# Fitting a minibinder to archaeal translation initiation factor 2 subunit beta

The beta subunit of archaeal translation initiation factor 2 poses a mixed chemical problem. At the site explored here, a helix carries greasy side chains beside acidic ones, while neighboring loops expose backbone groups that need hydrogen-bond partners. A binder has to cover the oily parts without stranding the polar ones.

Target sequence: MERVSLDEAEYEVFLDRAMSRLPKGISEWSRFDVPHAVVFIEGNRTTLRNFKEIVERLNRDPQHLLRFLARELATAGTIEGTRAIFQGNFSDSVFNKLIERYVQGYVICHECGRPDTKIKKEKRIQYLICEACGARSPVKHV

Starting design, a 71-residue minibinder: GEYATLALTADLDPDERELLDLLRARGFIDEPLTPDEGLVATFERVDGRTRPVRVRRVSAEHAAAVARAYQ

Predicted complex (target, then binder):
Amino acid sequence: MERVSLDEAEYEVFLDRAMSRLPKGISEWSRFDVPHAVVFIEGNRTTLRNFKEIVERLNRDPQHLLRFLARELATAGTIEGTRAIFQGNFSDSVFNKLIERYVQGYVICHECGRPDTKIKKEKRIQYLICEACGARSPVKHV
Amino acid sequence: GEYATLALTADLDPDERELLDLLRARGFIDEPLTPDEGLVATFERVDGRTRPVRVRRVSAEHAAAVARAYQ
């Protein structure tokens, strides 16, 4: 006689099956993928070529992300069309790390972990507001 | 990946209890919910494979508010 224990693969099957029953309090599935940075370096300038795509996927104000990146890189940055231009030479791996930090600090809800959030300025304070769980958290000014 | 959020109160139907038991089996929750408590859980699906990524014990009022947002 053999007893079946839940290993990782069995657990995933049972979990997926339980969730397919659409419990009353469950959201629809939504997609969140952050594009990898596409970077071009020429002379002493670095162009984040897919800046607009990243901003749109994060659903954030372009100036907000720009100021965060410029501050973290300790350099000047500007938006030019769909691109962001920074002084200095920075690799795509540097941008990927910084974008991940931005996502964790300004996009991901710290209560539920979902990315369905927005930043709202009330008076002089910026809040991260989660539309999934309703949490409101003050965030650092960029 | 794809994400979904589940909100539960202590008044669990059988399907919700099954989900709670699966969360408990992996250590995401270790104490039963009191009537004043609820739970907000977030799941990720990648390549058709589902896993919990965050589970938080919250007030029943908060859990109910989250559940209403998804109806």

All structures and outcomes below were computed, and none has been tested by experiment. A script chose the changes, and each mutant was built on, and compared with, the best design so far. A "position" always belongs to the binder, while residues written like W29 belong to the target.

## The first strand and the polar rim

The first mutant combined L to F at position 6, R to S at 26, R to V at 56 and H to A at 62, and was predicted to bind far worse. No reliable pose emerged. The first-strand leucine had rested on G25 and I26, the arginines had formed salt bridges with E8 and E111, and the histidine had hydrogen-bonded to the C133 backbone. Removing so much polar pairing may have been costly, although no single change could be blamed.

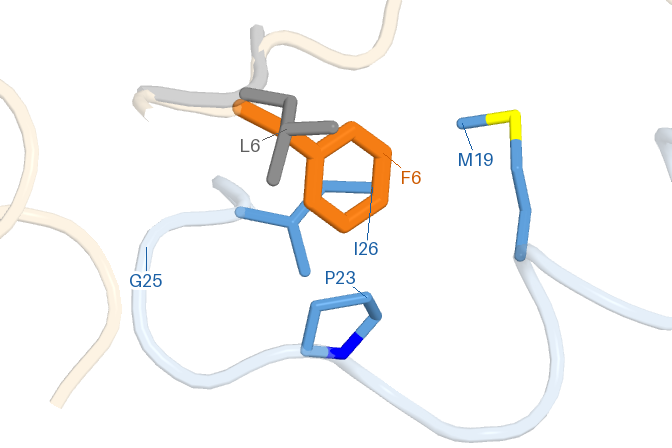
L to F at position 6, overlaid on the earlier pose near M19, P23, G25 and I26, with the old side chain gray, the new one orange and target residues blue. Each close-up shows one of several predicted models, with close polar atoms joined by dashes; a bond that most other predictions lack is treated as absent in the text.

With G to P at position 1, E to R at 2, A to N at 4 and E to M at 44, the modeled association improved. The pose shifted, and the backbone pairing at position 1 moved from F32 to V34. The arginine and asparagine hydrogen-bonded to the backbones of S30 and E28, a natural way to hold an exposed loop. In the second strand, methionine packed against E100, where glutamate would have brought a like charge. All four changes were kept.

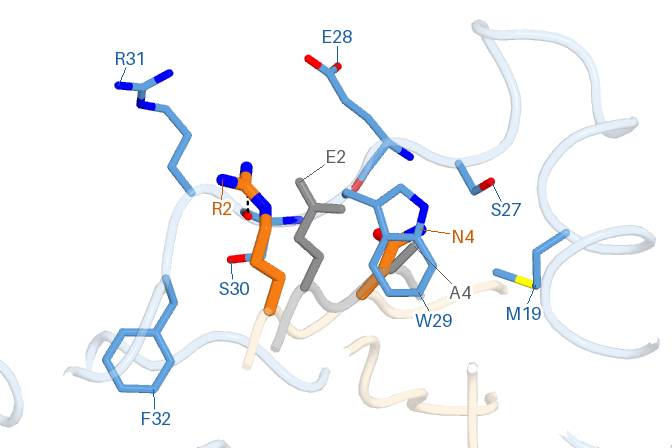
A to N at position 4 and E to R at 2, beside the target loop from S27 to F32.

Changing G to T at position 48 and R to L at 54 sharply reduced predicted engagement, leaving no trustworthy pose. The third-strand arginine had bonded to the Q104 backbone and lain against H110, and leucine's side chain cannot form that bond. The loop glycine had only grazed the target, but threonine may have strained the turn.

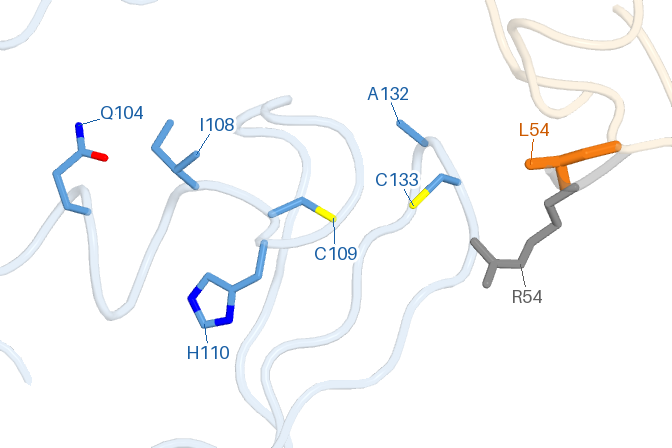
R to L at position 54, near Q104, I108, C109 and H110.

Next came L to M at position 6, E to N at 18, M to D at 44 and R to L at 45, which appeared to impair modeled binding severely. Again the pose was uncertain. The leucine had touched L22 and I26, while positions 18 and 45 had formed salt bridges with R21 and D16. Both charges were now gone, and aspartate risked repelling E100.

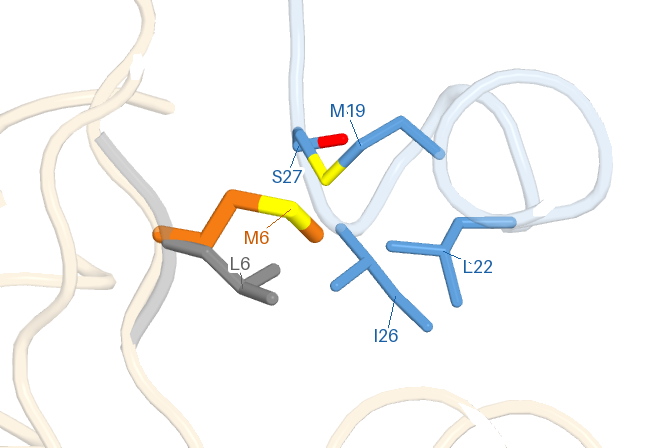
L to M at position 6, overlaid on the earlier pose near M19, L22, I26 and S27.

## The helical face around M19

With L to I at position 19 and F to H at 28, predicted binding strengthened. Leucine in the binder's first helix had touched M19, whereas isoleucine also reached A18 and L22, suggesting that its branched shape suited this greasy patch. Loop position 28 only brushed Y11 before and after. That made isoleucine the likelier contributor, though the changes were not separated, and both were carried forward.

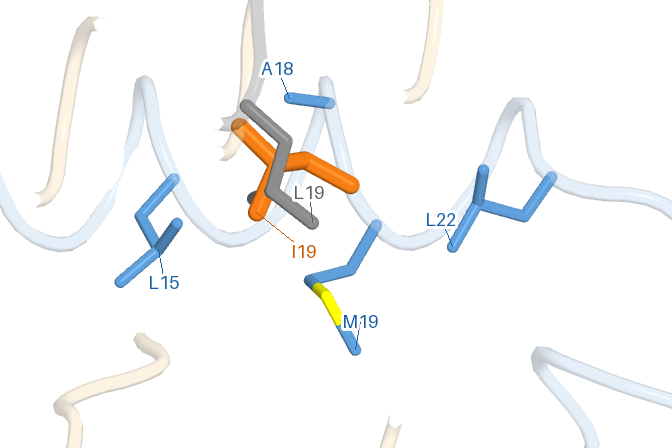
L to I at position 19, facing L15, A18, M19 and L22.

For E to R at position 16 and F to L at 43, computed engagement fell far below the best design so far. The second-strand phenylalanine had spanned L15, M19 and W29, and the smaller leucine lost L15, perhaps leaving the patch underfilled. Position 16, in the first helix, had little contact either way.

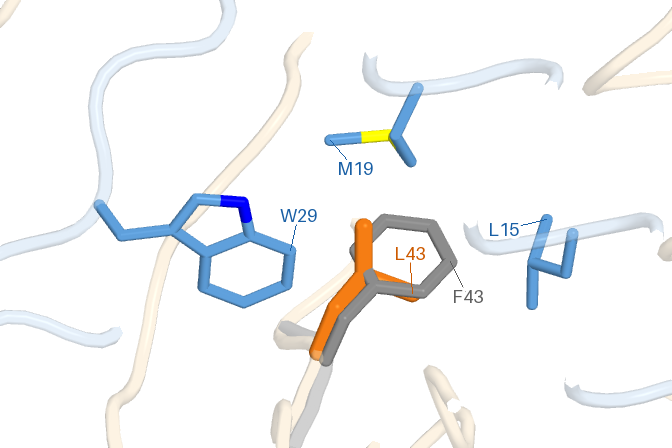
F to L at position 43, with L15, M19 and W29.

The next model carried E to Y at position 18 and M to R at 44, and its predicted binding was weaker. Tyrosine packed on M1 and A18 but gave up glutamate's salt bridge with R21. Arginine gained a bridge with E100, while position 26 lost its own with E8. An attractive new charge pair evidently did not guarantee a better interface.

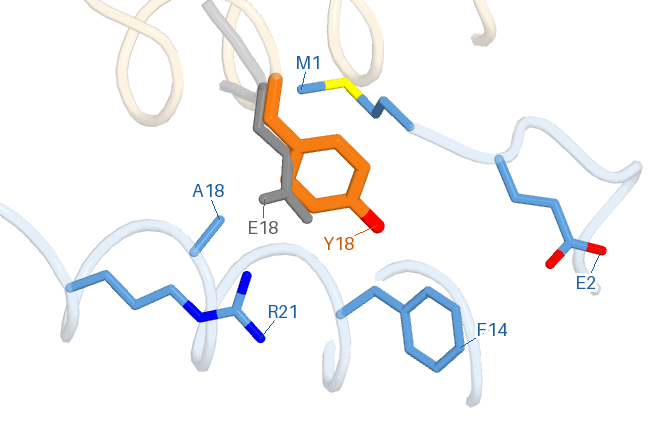
E to Y at position 18, among M1, F14, A18 and R21.

## The third strand and its neighbors

With T to S at position 5, R to V at 45, R to Y at 49 and V to L at 53, the computed association deteriorated greatly. Serine bonded to the G113 backbone, tyrosine traded A9 for V13 while staying on E12, and leucine added E100 to its Q104 contact. Valine, however, gave up both the D16 salt bridge and the packing on W29. Arginine's long, charged side chain could serve both, so its removal plausibly contributed.

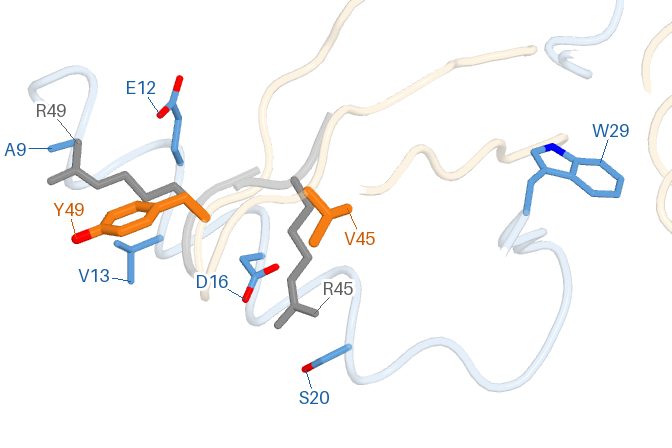
R to Y at position 49 and R to V at 45, near A9, E12, V13, D16 and W29.

Combining N to L at position 4, M to E at 44, T to V at 50 and R to V at 56 also cut predicted engagement drastically, and the binder could not be placed with confidence. Valine resembles threonine in shape but lacks the hydroxyl suited to its hydrogen bond with D16. The mutant also removed the asparagine that bonded to the I26 and E28 backbones and the arginine paired with E111, and it put an acid at the position facing E100.

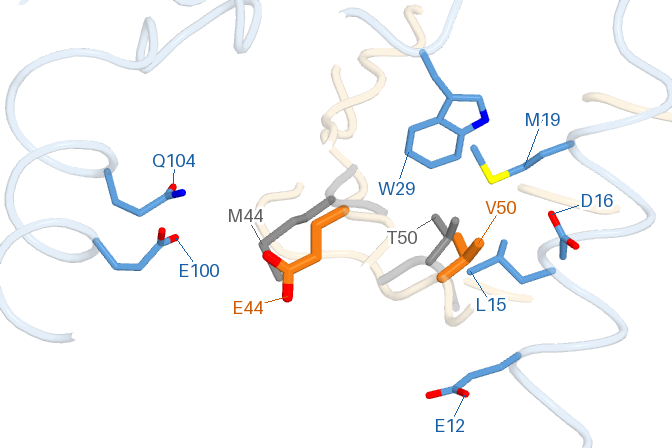
T to V at position 50 and M to E at 44, with L15, D16, W29 and E100.

## The binder's ends and the target's loops

Another mutant carried P to G at position 1, N to P at 4, I to L at 19 and M to E at 44. It was predicted to bind much more weakly and had no dependable pose. Three changes restored starting residues, replacing side chains that had packed on V34 and H36, the M19 patch, and E100. Proline, which lacks a backbone NH, may also have disrupted the first strand.

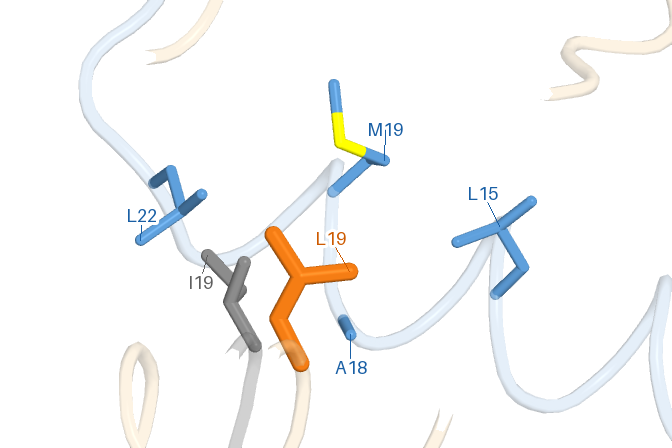
I to L at position 19, beside L15, A18, M19 and L22.

With P to A at position 1 and N to H at 4, the modeled association weakened. Alanine preserved the backbone pairing with V34 but lost proline's packing on V34 and H36. Histidine touched more of the target, including M19 and G25, yet made neither of asparagine's hydrogen bonds. Broader contact apparently did not make up for these losses.

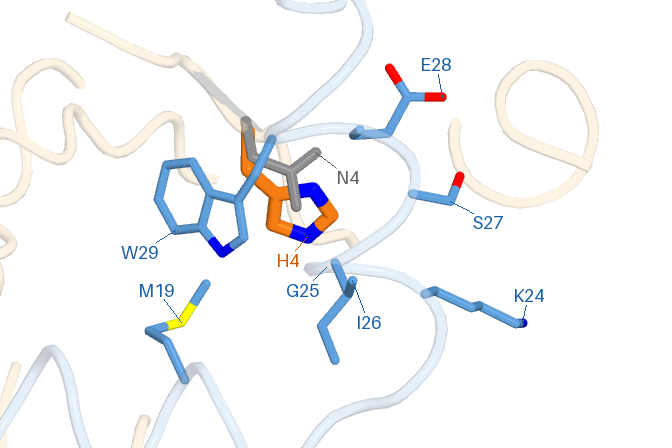
N to H at position 4, near M19, G25, I26, E28 and W29.

Changing A to I at position 69 and Y to W at 70, at the end of the second helix, raised predicted engagement. Alanine had offered a backbone hydrogen bond to R114, whereas isoleucine packed against C112, R114 and C133. Tryptophan kept a bond to the C112 backbone and lay on G113 and R114, although tyrosine's other hydrogen bonds disappeared. Larger nonpolar surfaces seemed to suit this cysteine-rich corner, and both changes were kept.

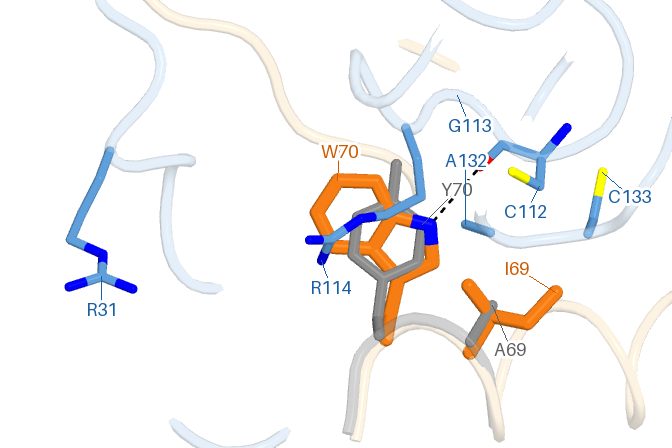
Y to W at position 70 and A to I at 69, around C112, G113, R114 and C133.

## The hydrophobic center and its edges

The mutant with F to R at position 43 and V to L at 66 appeared far poorer in the prediction, with no convincing pose. Arginine would have brought a charge among L15, M19 and W29, a likely penalty. Leucine also enlarged a second-helix residue that had sat against C112.

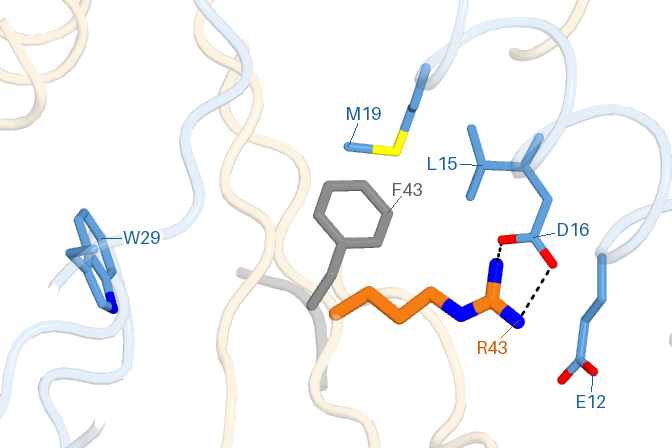
F to R at position 43, near L15, D16, M19 and W29.

With R to L at position 2, N to A at 4, R to F at 45 and R to Y at 51, predicted binding declined. Leucine and phenylalanine found packing partners but surrendered salt bridges with D33 and D16. Alanine touched I26 in place of asparagine's bond, by then to the S27 backbone. Tyrosine made no lasting contact where arginine had bridged E12 and E100. These acidic edges seemed to prefer charged partners.

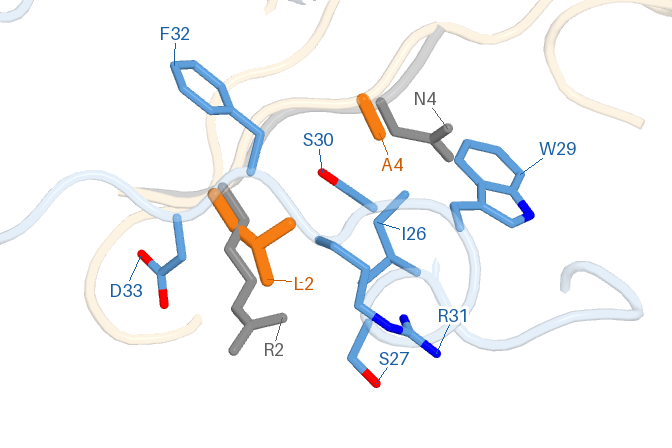
R to L at position 2 and N to A at 4, along I26, S27, W29, S30 and D33.

For I to M at position 19 and L to M at 23, both in the first helix, computed engagement dropped steeply. Methionine at 19 kept isoleucine's partners and added L15, while position 23 remained peripheral. Position 22, however, lost its hold on Y11. The flexible side chains may have unsettled the helix, but the contacts did not clearly explain so large a drop.

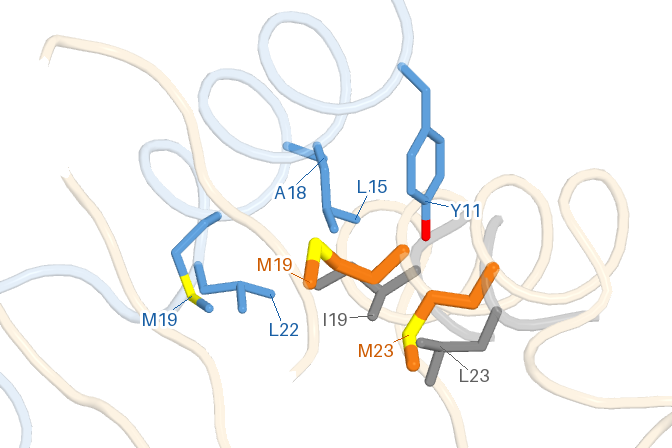
I to M at position 19 and L to M at 23, facing Y11, L15, A18, M19 and L22.

Modeled next were L to Y at position 6 and F to W at 43, which appeared to weaken binding greatly. Tyrosine added K24 to the L22 contact, and tryptophan touched the same residues as phenylalanine. Hydrogen bonds to S27, S30 and Y11 vanished elsewhere, although one to F32 formed. The bulkier rings may have displaced their neighbors.

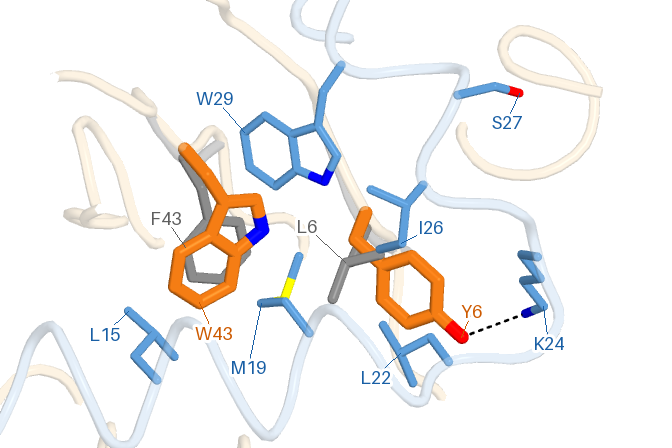
F to W at position 43 and L to Y at 6, with L15, M19, L22, K24 and W29.

With R to Y at position 2, D to N at 21, A to W at 25 and R to M at 49, the predicted association worsened. In the first helix, asparagine removed a like-charge encounter with E2, and tryptophan reached V4 and L6. Methionine added V13 to its contacts with A9 and E12. Tyrosine, though, lost the D33 salt bridge and the S30 hydrogen bond, which may have outweighed those gains.

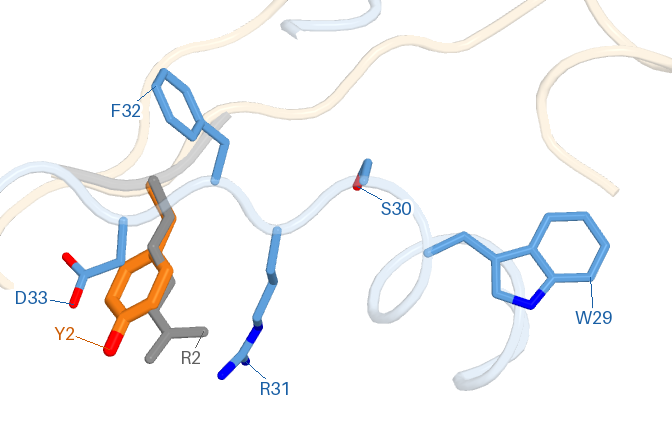
R to Y at position 2, beside W29, S30, R31, F32 and D33.

Changing Y to A at position 3 and A to D at 25 left computed engagement far lower. Tyrosine had packed on F32, V103 and I108 and paired its backbone with S30, and alanine retained only I108. Neighboring links to V34, D33 and S27 also disappeared, suggesting that the ring had helped seat the whole strand. Position 25 stayed on the fringe.

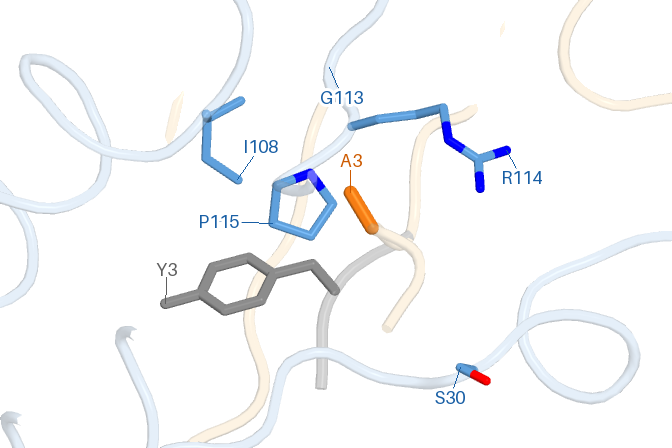
Y to A at position 3, with the old binder overlaid on the new pose near S30, I108, G113 and R114.

## What this target wants

The best design overall was the mutant that introduced isoleucine at position 69 and tryptophan at 70. It also carried the earlier changes at positions 1, 2, 4, 19, 28 and 44. Its interface was modeled with confidence, and it was predicted to bind far better than the start.

Final design: PRYNTLALTADLDPDEREILDLLRARGHIDEPLTPDEGLVATFMRVDGRTRPVRVRRVSAEHAAAVARIWQ

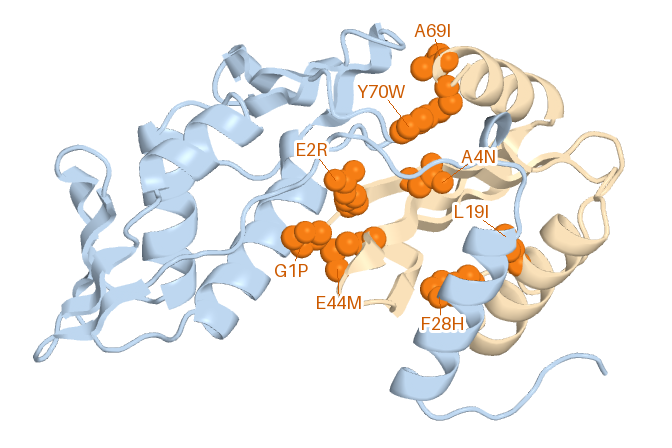
The final complex, with the target pale blue, the binder pale orange and side chains that differ from the start shown as orange spheres.

Because changes always came in groups, the preferences at individual positions remain inferences. The predictions favored a closely fitted hydrophobic center, with isoleucine at position 19 and phenylalanine at 43 around M19, and leucines at 6 and 22 alongside. They also favored proline at position 1, tyrosine at 3 against F32, V103 and I108, and isoleucine and tryptophan at 69 and 70 over the C112 loop.

Around that packing, the models preferred specific polar partners: arginines at positions 2, 45, 51 and 56 for D33, D16, E12 and E111, and glutamate at 18 for R21. Asparagine at 4 and arginine at 54 held exposed backbone, threonine at 50 bonded to D16, and neutral methionine at 44 sat against E100. The predictions argued against resizing or charging position 43, stripping the ring from position 3, placing an acid at 44, and trading the rim's salt bridges and hydrogen bonds for extra greasy contact.